# Reading a two-helix interface on a WGR domain

The most distinctive feature of this site is a proline in an exposed loop, with an arginine shortly before it and a leucine directly after it. The loop belongs to a WGR domain-containing protein from Paenibacillus, and the sequence below may be one domain of it. The binder is a small helical protein that was altered round by round.

Target sequence: MMTIRHSIACDGSDVLVRETGLRSFEVSIQARINPLGKGNVLETFAGLEEAVAAAEHFCKLHAAAKEQGYHLEEGYFVKVDKPKHHVGRLLQERKSPDDLAALLLAQI

Starting binder: NPPLSPEEKAEVRERVNEKIEILRIGIRNVRRYIARGEYKKAMKDVMVGLEIIANVLYLVPDYKEEFAEYVRKLKRLKRRVRRLLKEAEANQ

Predicted starting complex, target first:
């Protein structure tokens, strides 16, 4: 059973929280320009409130990464000639947007 | 262009149903932002809702009538939020 429990507008995308099973909540992102596409999973959480908080947190992380010239590609923040950063891990760690920005700025 | 197979039609139907769920959630969020006095956030979500509908109907215009109610609701919310933003600015 798949039920959309939460949706957040996030730049040109929507970040969704889907209940995919008992204590299984999937955070995914879907480009608004491709509304009939299925999108990409960012991470899965055991609790609804945890997943909702993660979805809201992702929008802040995405903005911070974009400010540093990174873009989202298949669940990673990526920039040419820089290490990739796994979004799901950043969400699980609850990395702050400021700490992410500092980390990305320090990458040479 | 070739007509959609029954399988493709069912997939489009499922995607459209999900967009309607997203619109319902979005409208609820707009009303919540209005109640909390967060009018800039409310306006952003109204405009996102209208964008979702426009992008869906660009691809599948035959579904226009299924979105008509949501267009009316979002346009009414847009006018209300615009008024509230002006009132908030005038009271400063």
């Amino acid at each position: 059973m798949m039920t959309i429990r939460h949706s957040i507008a996030c730049d040109g995308s929507d970040v969704l929280v889907r209940e995919t099973g008992l204590r299984s909540f999937e955070v995914s992102i879907q480009a608004r320009i491709n509304p009939l596409g299925k999108g990409n999973v960012l991470e899965t959480f055991a609790g609804l409130e945890e997943a909702v908080a993660a979805a809201e947190h992702f929008c802040k992380l995405h903005a911070a990464a974009k400010e540093q010239g990174y873009h989202l590609e298949e669940g990673y923040f990526v920039k040419v000639d820089k290490p990739k950063h796994h979004v799901g891990r950043l969400l699980q760690e609850r990395k702050s947007p400021d700490d992410l920005a500092a980390l990305l700025l320090a990458q040479i | 262009n070739p007509p959609l197979s029954p399988e493709e039609k069912a997939e489009v139907r499922e995607r459209v149903n999900e967009k309607i769920e997203i619109l319902r959630i979005g409208i609820r969020n707009v009303r919540r932002y209005i109640a909390r006095g967060e009018y800039k956030k409310a306006m952003k979500d109204v405009m996102v809702g209208l964008e979702i509908i426009a992008n869906v109907l660009y691809l599948v215009p035959d579904y226009k009538e299924e979105f008509a109610e949501y267009v009316r609701k979002l346009k009414r919310l847009k006018r209300r939020v615009r008024r509230l933003l002006k009132e908030a600015e005038a009271n400063q």

The proline is the target's Pro35, and its neighbors are Arg32 and Leu36. Beside the loop lie strand residues of the target, among them Ile4, His6, Ser7, Ala9, Leu16 and Arg18. In the starting model, helix 1 of the binder ran from Leu36 across to Ser7, while helix 2 covered Arg32 and Pro35. Each round was compared with the reference, meaning the best design so far. The structures and the binding outcomes alike were computer predictions; nothing here was measured in a laboratory.

## Helix 1, from the loop to the strands

Round 1 made the change R15Q, in helix 1. Predicted binding was reduced, and the starting design remained the reference. Arg15 had rested against the target's Leu36, and Gln15 did the same. The binder's Val60 even gained a contact with Leu36. The change removed a positive charge, but the contacts do not explain the drop.

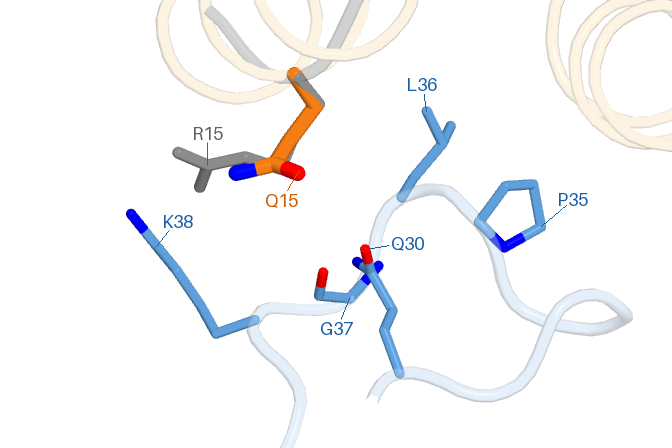
Close-up of R15Q, with the old side chain in gray, the new one in orange and the target's Gln30, Pro35, Leu36, Gly37 and Lys38 in blue. Each close-up shows one of several predicted models, with close polar atoms joined by dashes; the discussion ignores those that don't recur across predictions.

Round 2 combined E21K + I22L, neighbors in helix 1. Predicted binding was greatly reduced, so neither change was kept. In the reference, Glu21 touched the target's Ile4, and Ile22 sat against Ile4 and Leu16. The new pair could not be placed reliably on the target, which leaves no contacts to interpret. One change reversed a charge and the other altered the shape of a nonpolar side chain; the round cannot say which mattered.

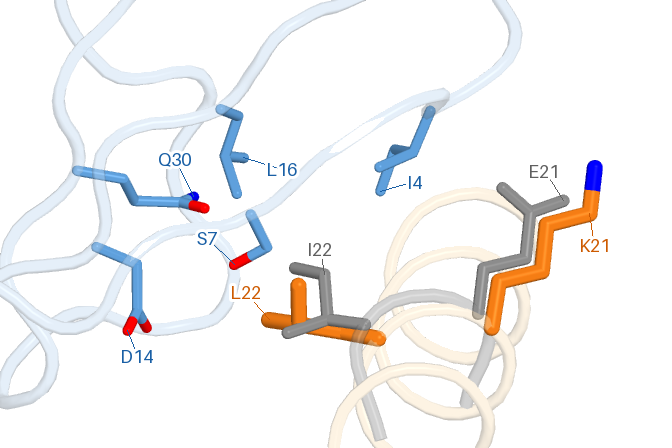
Close-up of E21K + I22L near the target's Ile4, Ser7, Asp14, Leu16 and Gln30.

## Helix 2, over Arg32 and Pro35

Round 3 combined E51A + L59W, both in helix 2. The pair was inferior by the score, and the reference stood. Glu51 had formed a salt bridge with the target's Arg32; Ala51 made only marginal contact there. Trp59 still covered Pro35 and Leu36, as Leu59 had. Elsewhere, the binder's Lys44 lost its hydrogen bond to the backbone of Ala9. Losing the charge pairing with Arg32 probably contributed, though the effects of the two changes cannot be separated.

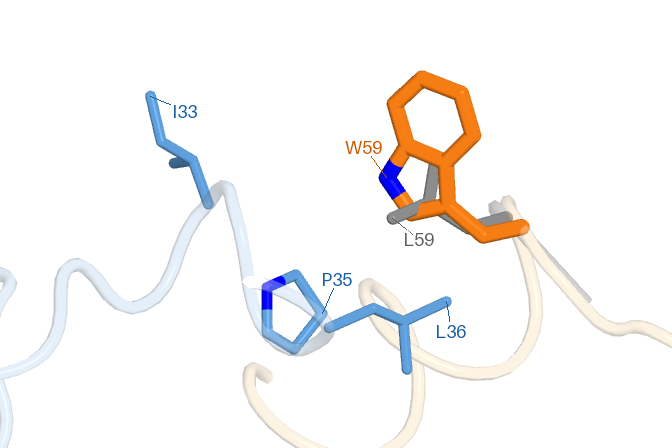
Close-up of L59W beside the target's Ile33, Pro35 and Leu36.

Round 4 made the change N55F, in the middle of the same helix. Predicted binding was improved, and Phe55 was carried forward in the new reference. Asn55 had hydrogen-bonded to the backbone of the target's Arg32 and touched Pro35. Phe55 gave up that hydrogen bond but lay against Arg32, Ile33 and Pro35. A likely reason is that a large aromatic side chain offered this part of the loop more nonpolar surface than the small, polar asparagine.

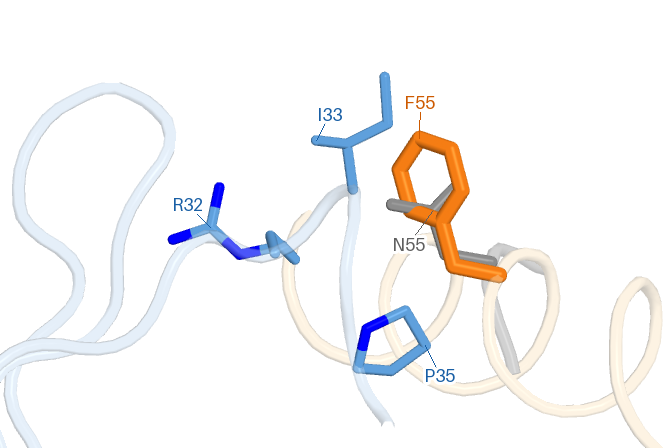
Close-up of N55F with the target's Arg32, Ile33 and Pro35.

## The strand residues and Ala9

Round 5 made the change I25D, in helix 1. Predicted binding was greatly reduced, and the reference was kept. Ile25 had nestled against the target's Ile4, His6 and Ser7. With Asp25, the model gave no dependable placement of the binder. A negatively charged side chain was probably a poor substitute for a nonpolar one beside Ile4.

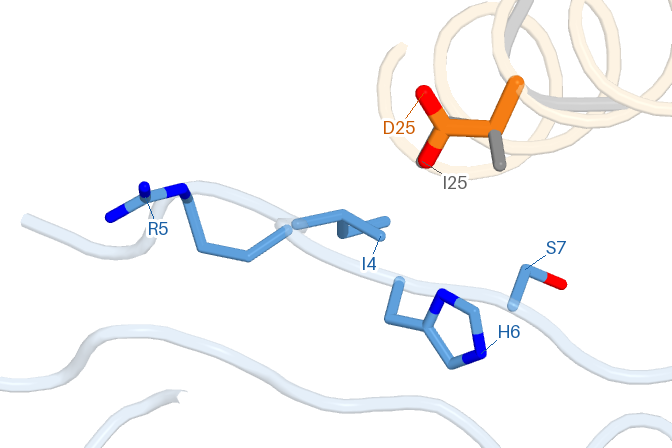
Close-up of I25D, the variant laid onto the earlier design's pose, with the target's Ile4, Arg5, His6 and Ser7.

Round 6 made the change V48A, in helix 2. The variant was superior by the score, so Ala48 joined Phe55 in the reference. Val48 had pressed against the target's Ala9 and Arg32, whereas Ala48 only grazed them. The contacts shrank while the prediction rose, so they do not explain the gain. The smaller side chain may simply have suited the space better.

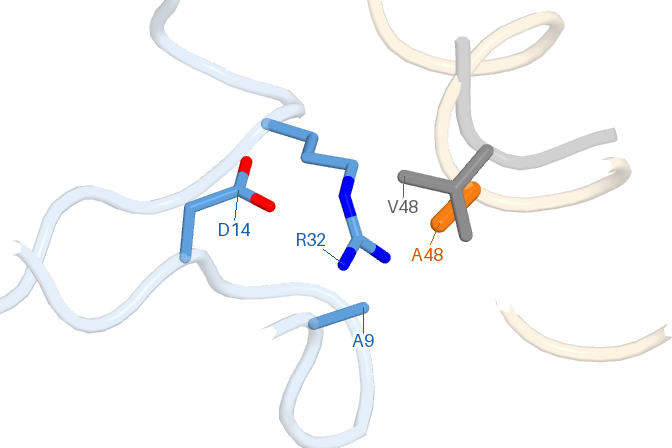
Close-up of V48A near the target's Ala9, Asp14 and Arg32.

Round 7 made the change I22K, in helix 1. Predicted binding fell by a large margin, and Ile22 stayed. In the current reference, that isoleucine sat against the target's Leu16. The lysine variant had no trustworthy docked arrangement. Putting a positive charge where a nonpolar side chain had met a leucine is a plausible cause.

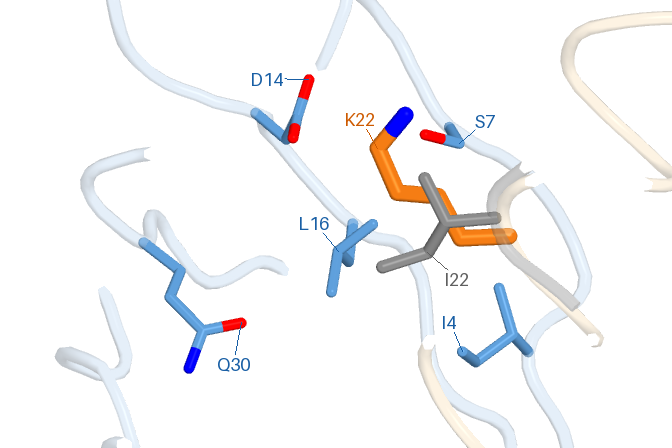
Close-up of I22K with the target's Ile4, Ser7, Asp14, Leu16 and Gln30.

Round 8 made the change I25A. By the score it was far inferior, and the reference did not move. Ala25 lost the contacts with the target's Ile4 and His6 and kept only a slight one with Ser7. The binder's Lys19 gained a hydrogen bond to the backbone of Pro35, but this did not make up the difference. Alanine was probably too small to fill the place of isoleucine.

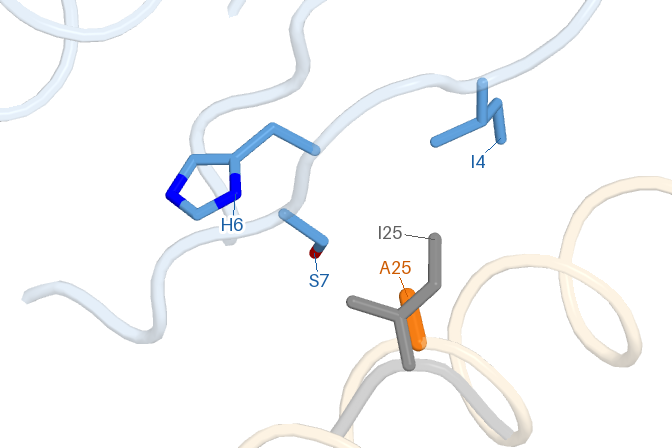
Close-up of I25A with the target's Ile4, His6 and Ser7.

Round 9 combined I25V + E51V, one change in each helix. Predicted binding was greatly reduced, and both original residues were retained. Val25 still touched the target's His6 and Ser7 but no longer reached Ile4. Val51 lost the salt bridge with Arg32 and barely met it. There were gains too: Lys19 hydrogen-bonded to the backbone of Pro35, Glu21 to the backbone of Ile4, and Lys44 came against Ala9. Both the lost nonpolar contact and the lost charge pairing may have counted, in unknown shares.

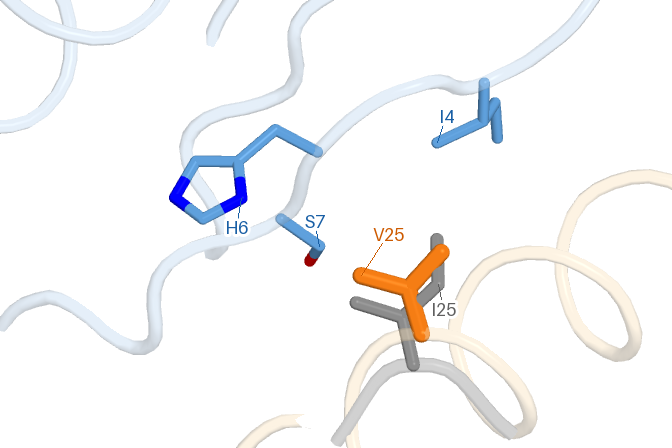
Close-up of I25V with the target's Ile4, His6 and Ser7.

## Position 55 and the end of helix 2

Round 10 combined F55H + V60S, the second in the loop after helix 2. The outcome was a large reduction in predicted binding, and Phe55 and Val60 stayed. His55 still touched the target's Arg32, Ile33 and Pro35, and Ser60 met Leu36 as faintly as Val60 had. Lys19 gained a hydrogen bond to the backbone of Pro35, and Ala48 a contact with Arg32. The listed contacts therefore do not account for the fall. Both new side chains were more polar, which may have hurt.

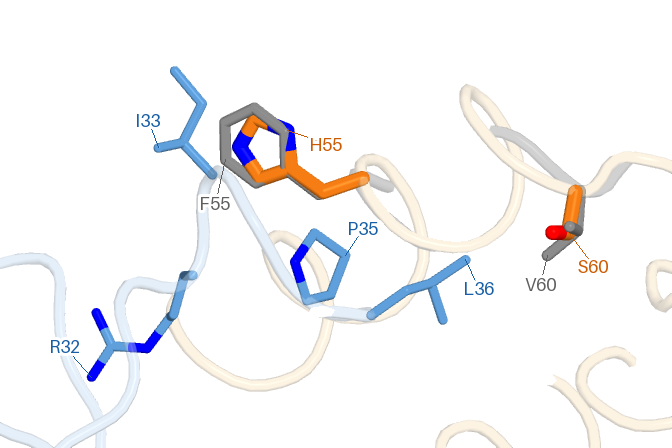
Close-up of F55H + V60S with the target's Arg32, Ile33, Pro35 and Leu36.

Round 11 made the change F55V. It was far inferior by the score, and the reference was unchanged. Val55 kept its contacts with the target's Ile33 and Pro35 but lost Arg32, while Lys19 again gained a hydrogen bond to the backbone of Pro35. Valine is nonpolar like phenylalanine, but smaller and not aromatic, so it probably covered the loop less well.

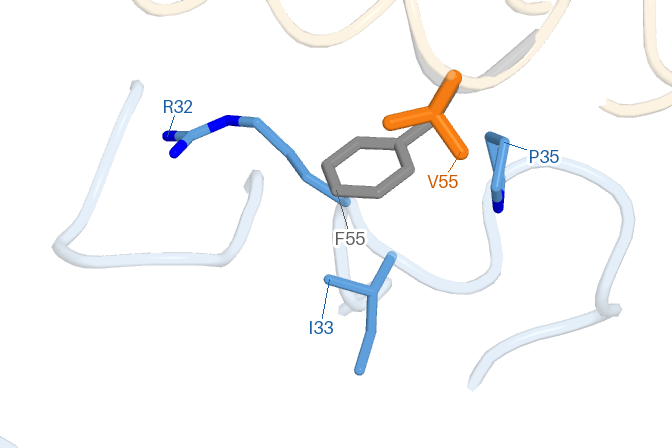
Close-up of F55V with the target's Arg32, Ile33 and Pro35.

## The loop from Asn34 to Lys38

Round 12 combined R15I + E51W. Predicted binding was reduced, and Arg15 and Glu51 were kept. Ile15 still rested on the target's Leu36. Trp51 had only marginal contact with Arg32, and the salt bridge was gone. As tryptophan carries no charge, its size probably could not replace that pairing, but the share due to R15I is unknown.

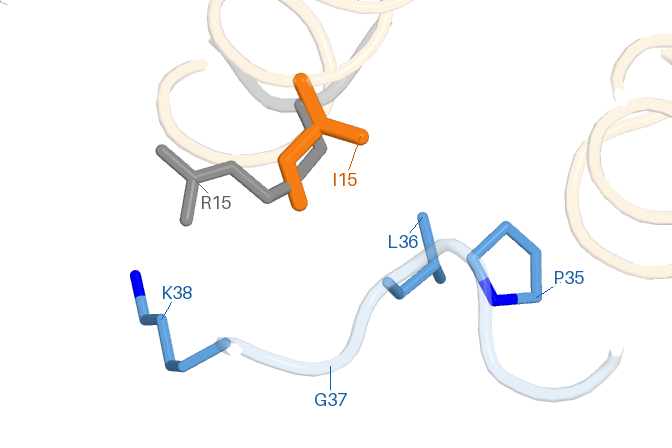
Close-up of R15I with the target's Pro35, Leu36, Gly37 and Lys38.

Round 13 combined K19R + L59K, one change in each helix. Predicted binding was improved, and both changes entered the reference alongside Phe55 and Ala48. Lys19 had hydrogen-bonded to the target's Gln30; Arg19 instead hydrogen-bonded to the backbone of Asn34, Pro35 and Gly37, still touching Pro35. Lys59 kept the contacts of Leu59 with Pro35 and Leu36. Arg15 now lay against Lys38, despite their like charges, and Glu18 lost its contact with Ile4. Arginine's capacity for several hydrogen bonds may have helped, but the pair shares the credit.

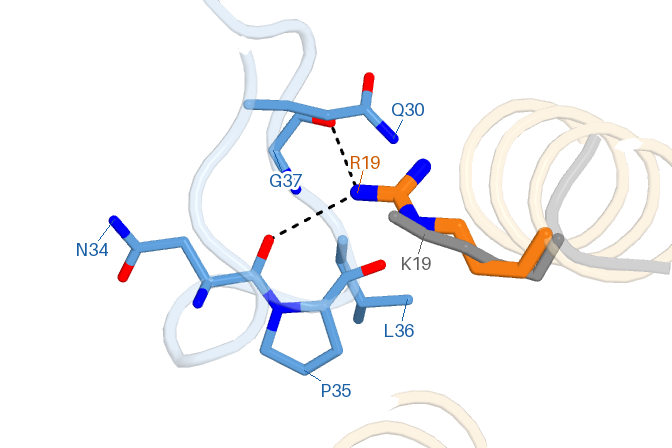
Close-up of K19R with the target's Gln30, Asn34, Pro35, Leu36 and Gly37.

## Helix 1 beside Leu16, Pro35 and Arg18

Round 14 made the change I22N. Predicted binding was greatly reduced, and Ile22 remained. Its contact had been with the target's Leu16. The model could not settle the asparagine variant on the target with any confidence. A polar side chain was probably a poor partner for leucine.

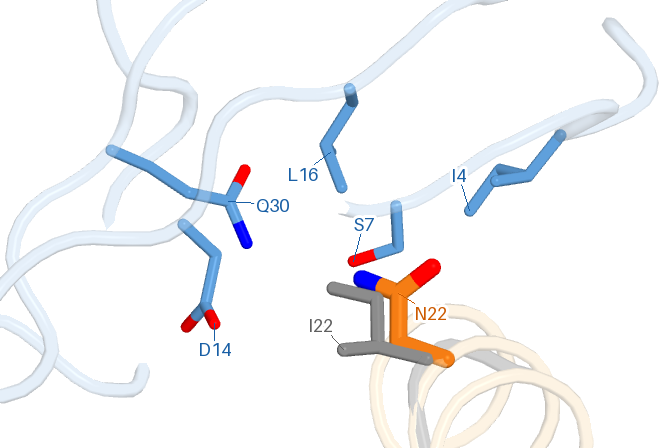
Close-up of I22N, the variant laid onto the earlier design's pose, with the target's Ile4, Ser7, Asp14, Leu16 and Gln30.

Round 15 made the change R19Y. The variant was inferior by the score, and Arg19 was kept. Tyr19 hydrogen-bonded to the target's Gln30 and to the backbone of Pro35, and still touched Pro35, but the links to Asn34 and Gly37 were lost. Arg15 shifted as well: it left Leu36 and Lys38, hydrogen-bonded to the backbone of Pro35 and Gly37, and came near the like-charged Arg18. Tyrosine, being uncharged and with less hydrogen-bonding capacity, probably replaced arginine only in part.

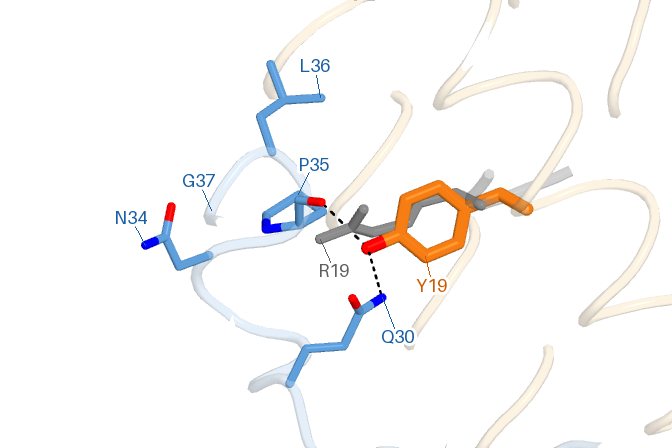
Close-up of R19Y with the target's Gln30, Asn34, Pro35, Leu36 and Gly37.

Round 16 made the change E18W. Predicted binding was reduced, and Glu18 stayed. Glu18 had formed a salt bridge with the target's Arg18. Trp18 lay against Met1, Arg18 and Gln30 instead, and Arg15 gained a hydrogen bond to the backbone of Leu36. The added contacts probably did not repay the lost charge pairing.

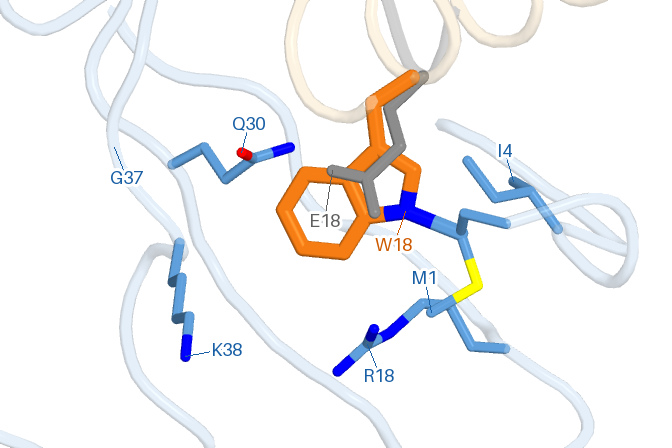
Close-up of E18W with the target's Met1, Ile4, Arg18, Gln30, Gly37 and Lys38.

The best design overall was thus the reference set in round 13, carrying N55F + V48A + K19R + L59K. By the score it was far superior to the starting design.

Final binder: NPPLSPEEKAEVRERVNERIEILRIGIRNVRRYIARGEYKKAMKDVMAGLEIIAFVLYKVPDYKEEFAEYVRKLKRLKRRVRRLLKEAEANQ

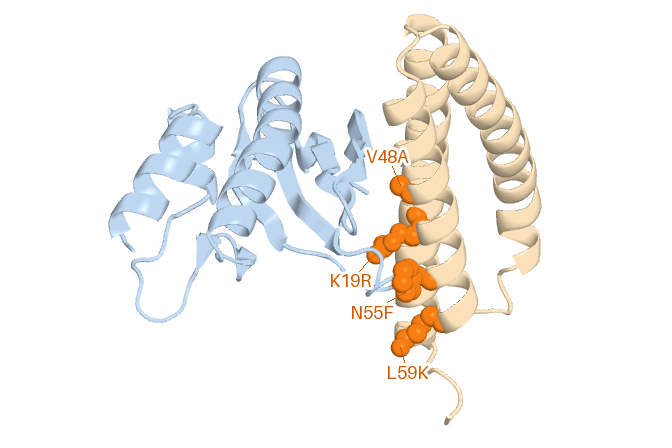
The whole final complex, with the target in pale blue, the binder in pale orange and the side chains that differ from the start as orange spheres.

## What this target wants from a binder

The predictions favored a nonpolar core on helix 1. Position 25 wanted isoleucine against Ile4, His6 and Ser7: aspartate and alanine each cost a great deal, and valine failed in a pair. Position 22 wanted isoleucine at Leu16; lysine and asparagine should be avoided, while leucine was tried only together with E21K.

On helix 2, position 55 favored phenylalanine over Arg32, Ile33 and Pro35. Asparagine and valine did less well there, as did histidine, though only alongside V60S. Position 48 favored a small alanine over valine.

Charge mattered around this core. Glutamate at position 18, facing Arg18, was preferred to tryptophan. Glutamate at position 51, facing Arg32, is also worth keeping, although every replacement there came with a second change. At position 15, arginine was preferred to glutamine, for reasons the contacts leave open.

Arginine at position 19 suited the loop backbone better than tyrosine did. Its advantage over lysine was seen only together with lysine at position 59, so those two are best kept together. Finally, a retained or added contact did not guarantee a better prediction: the kind of side chain making it mattered too.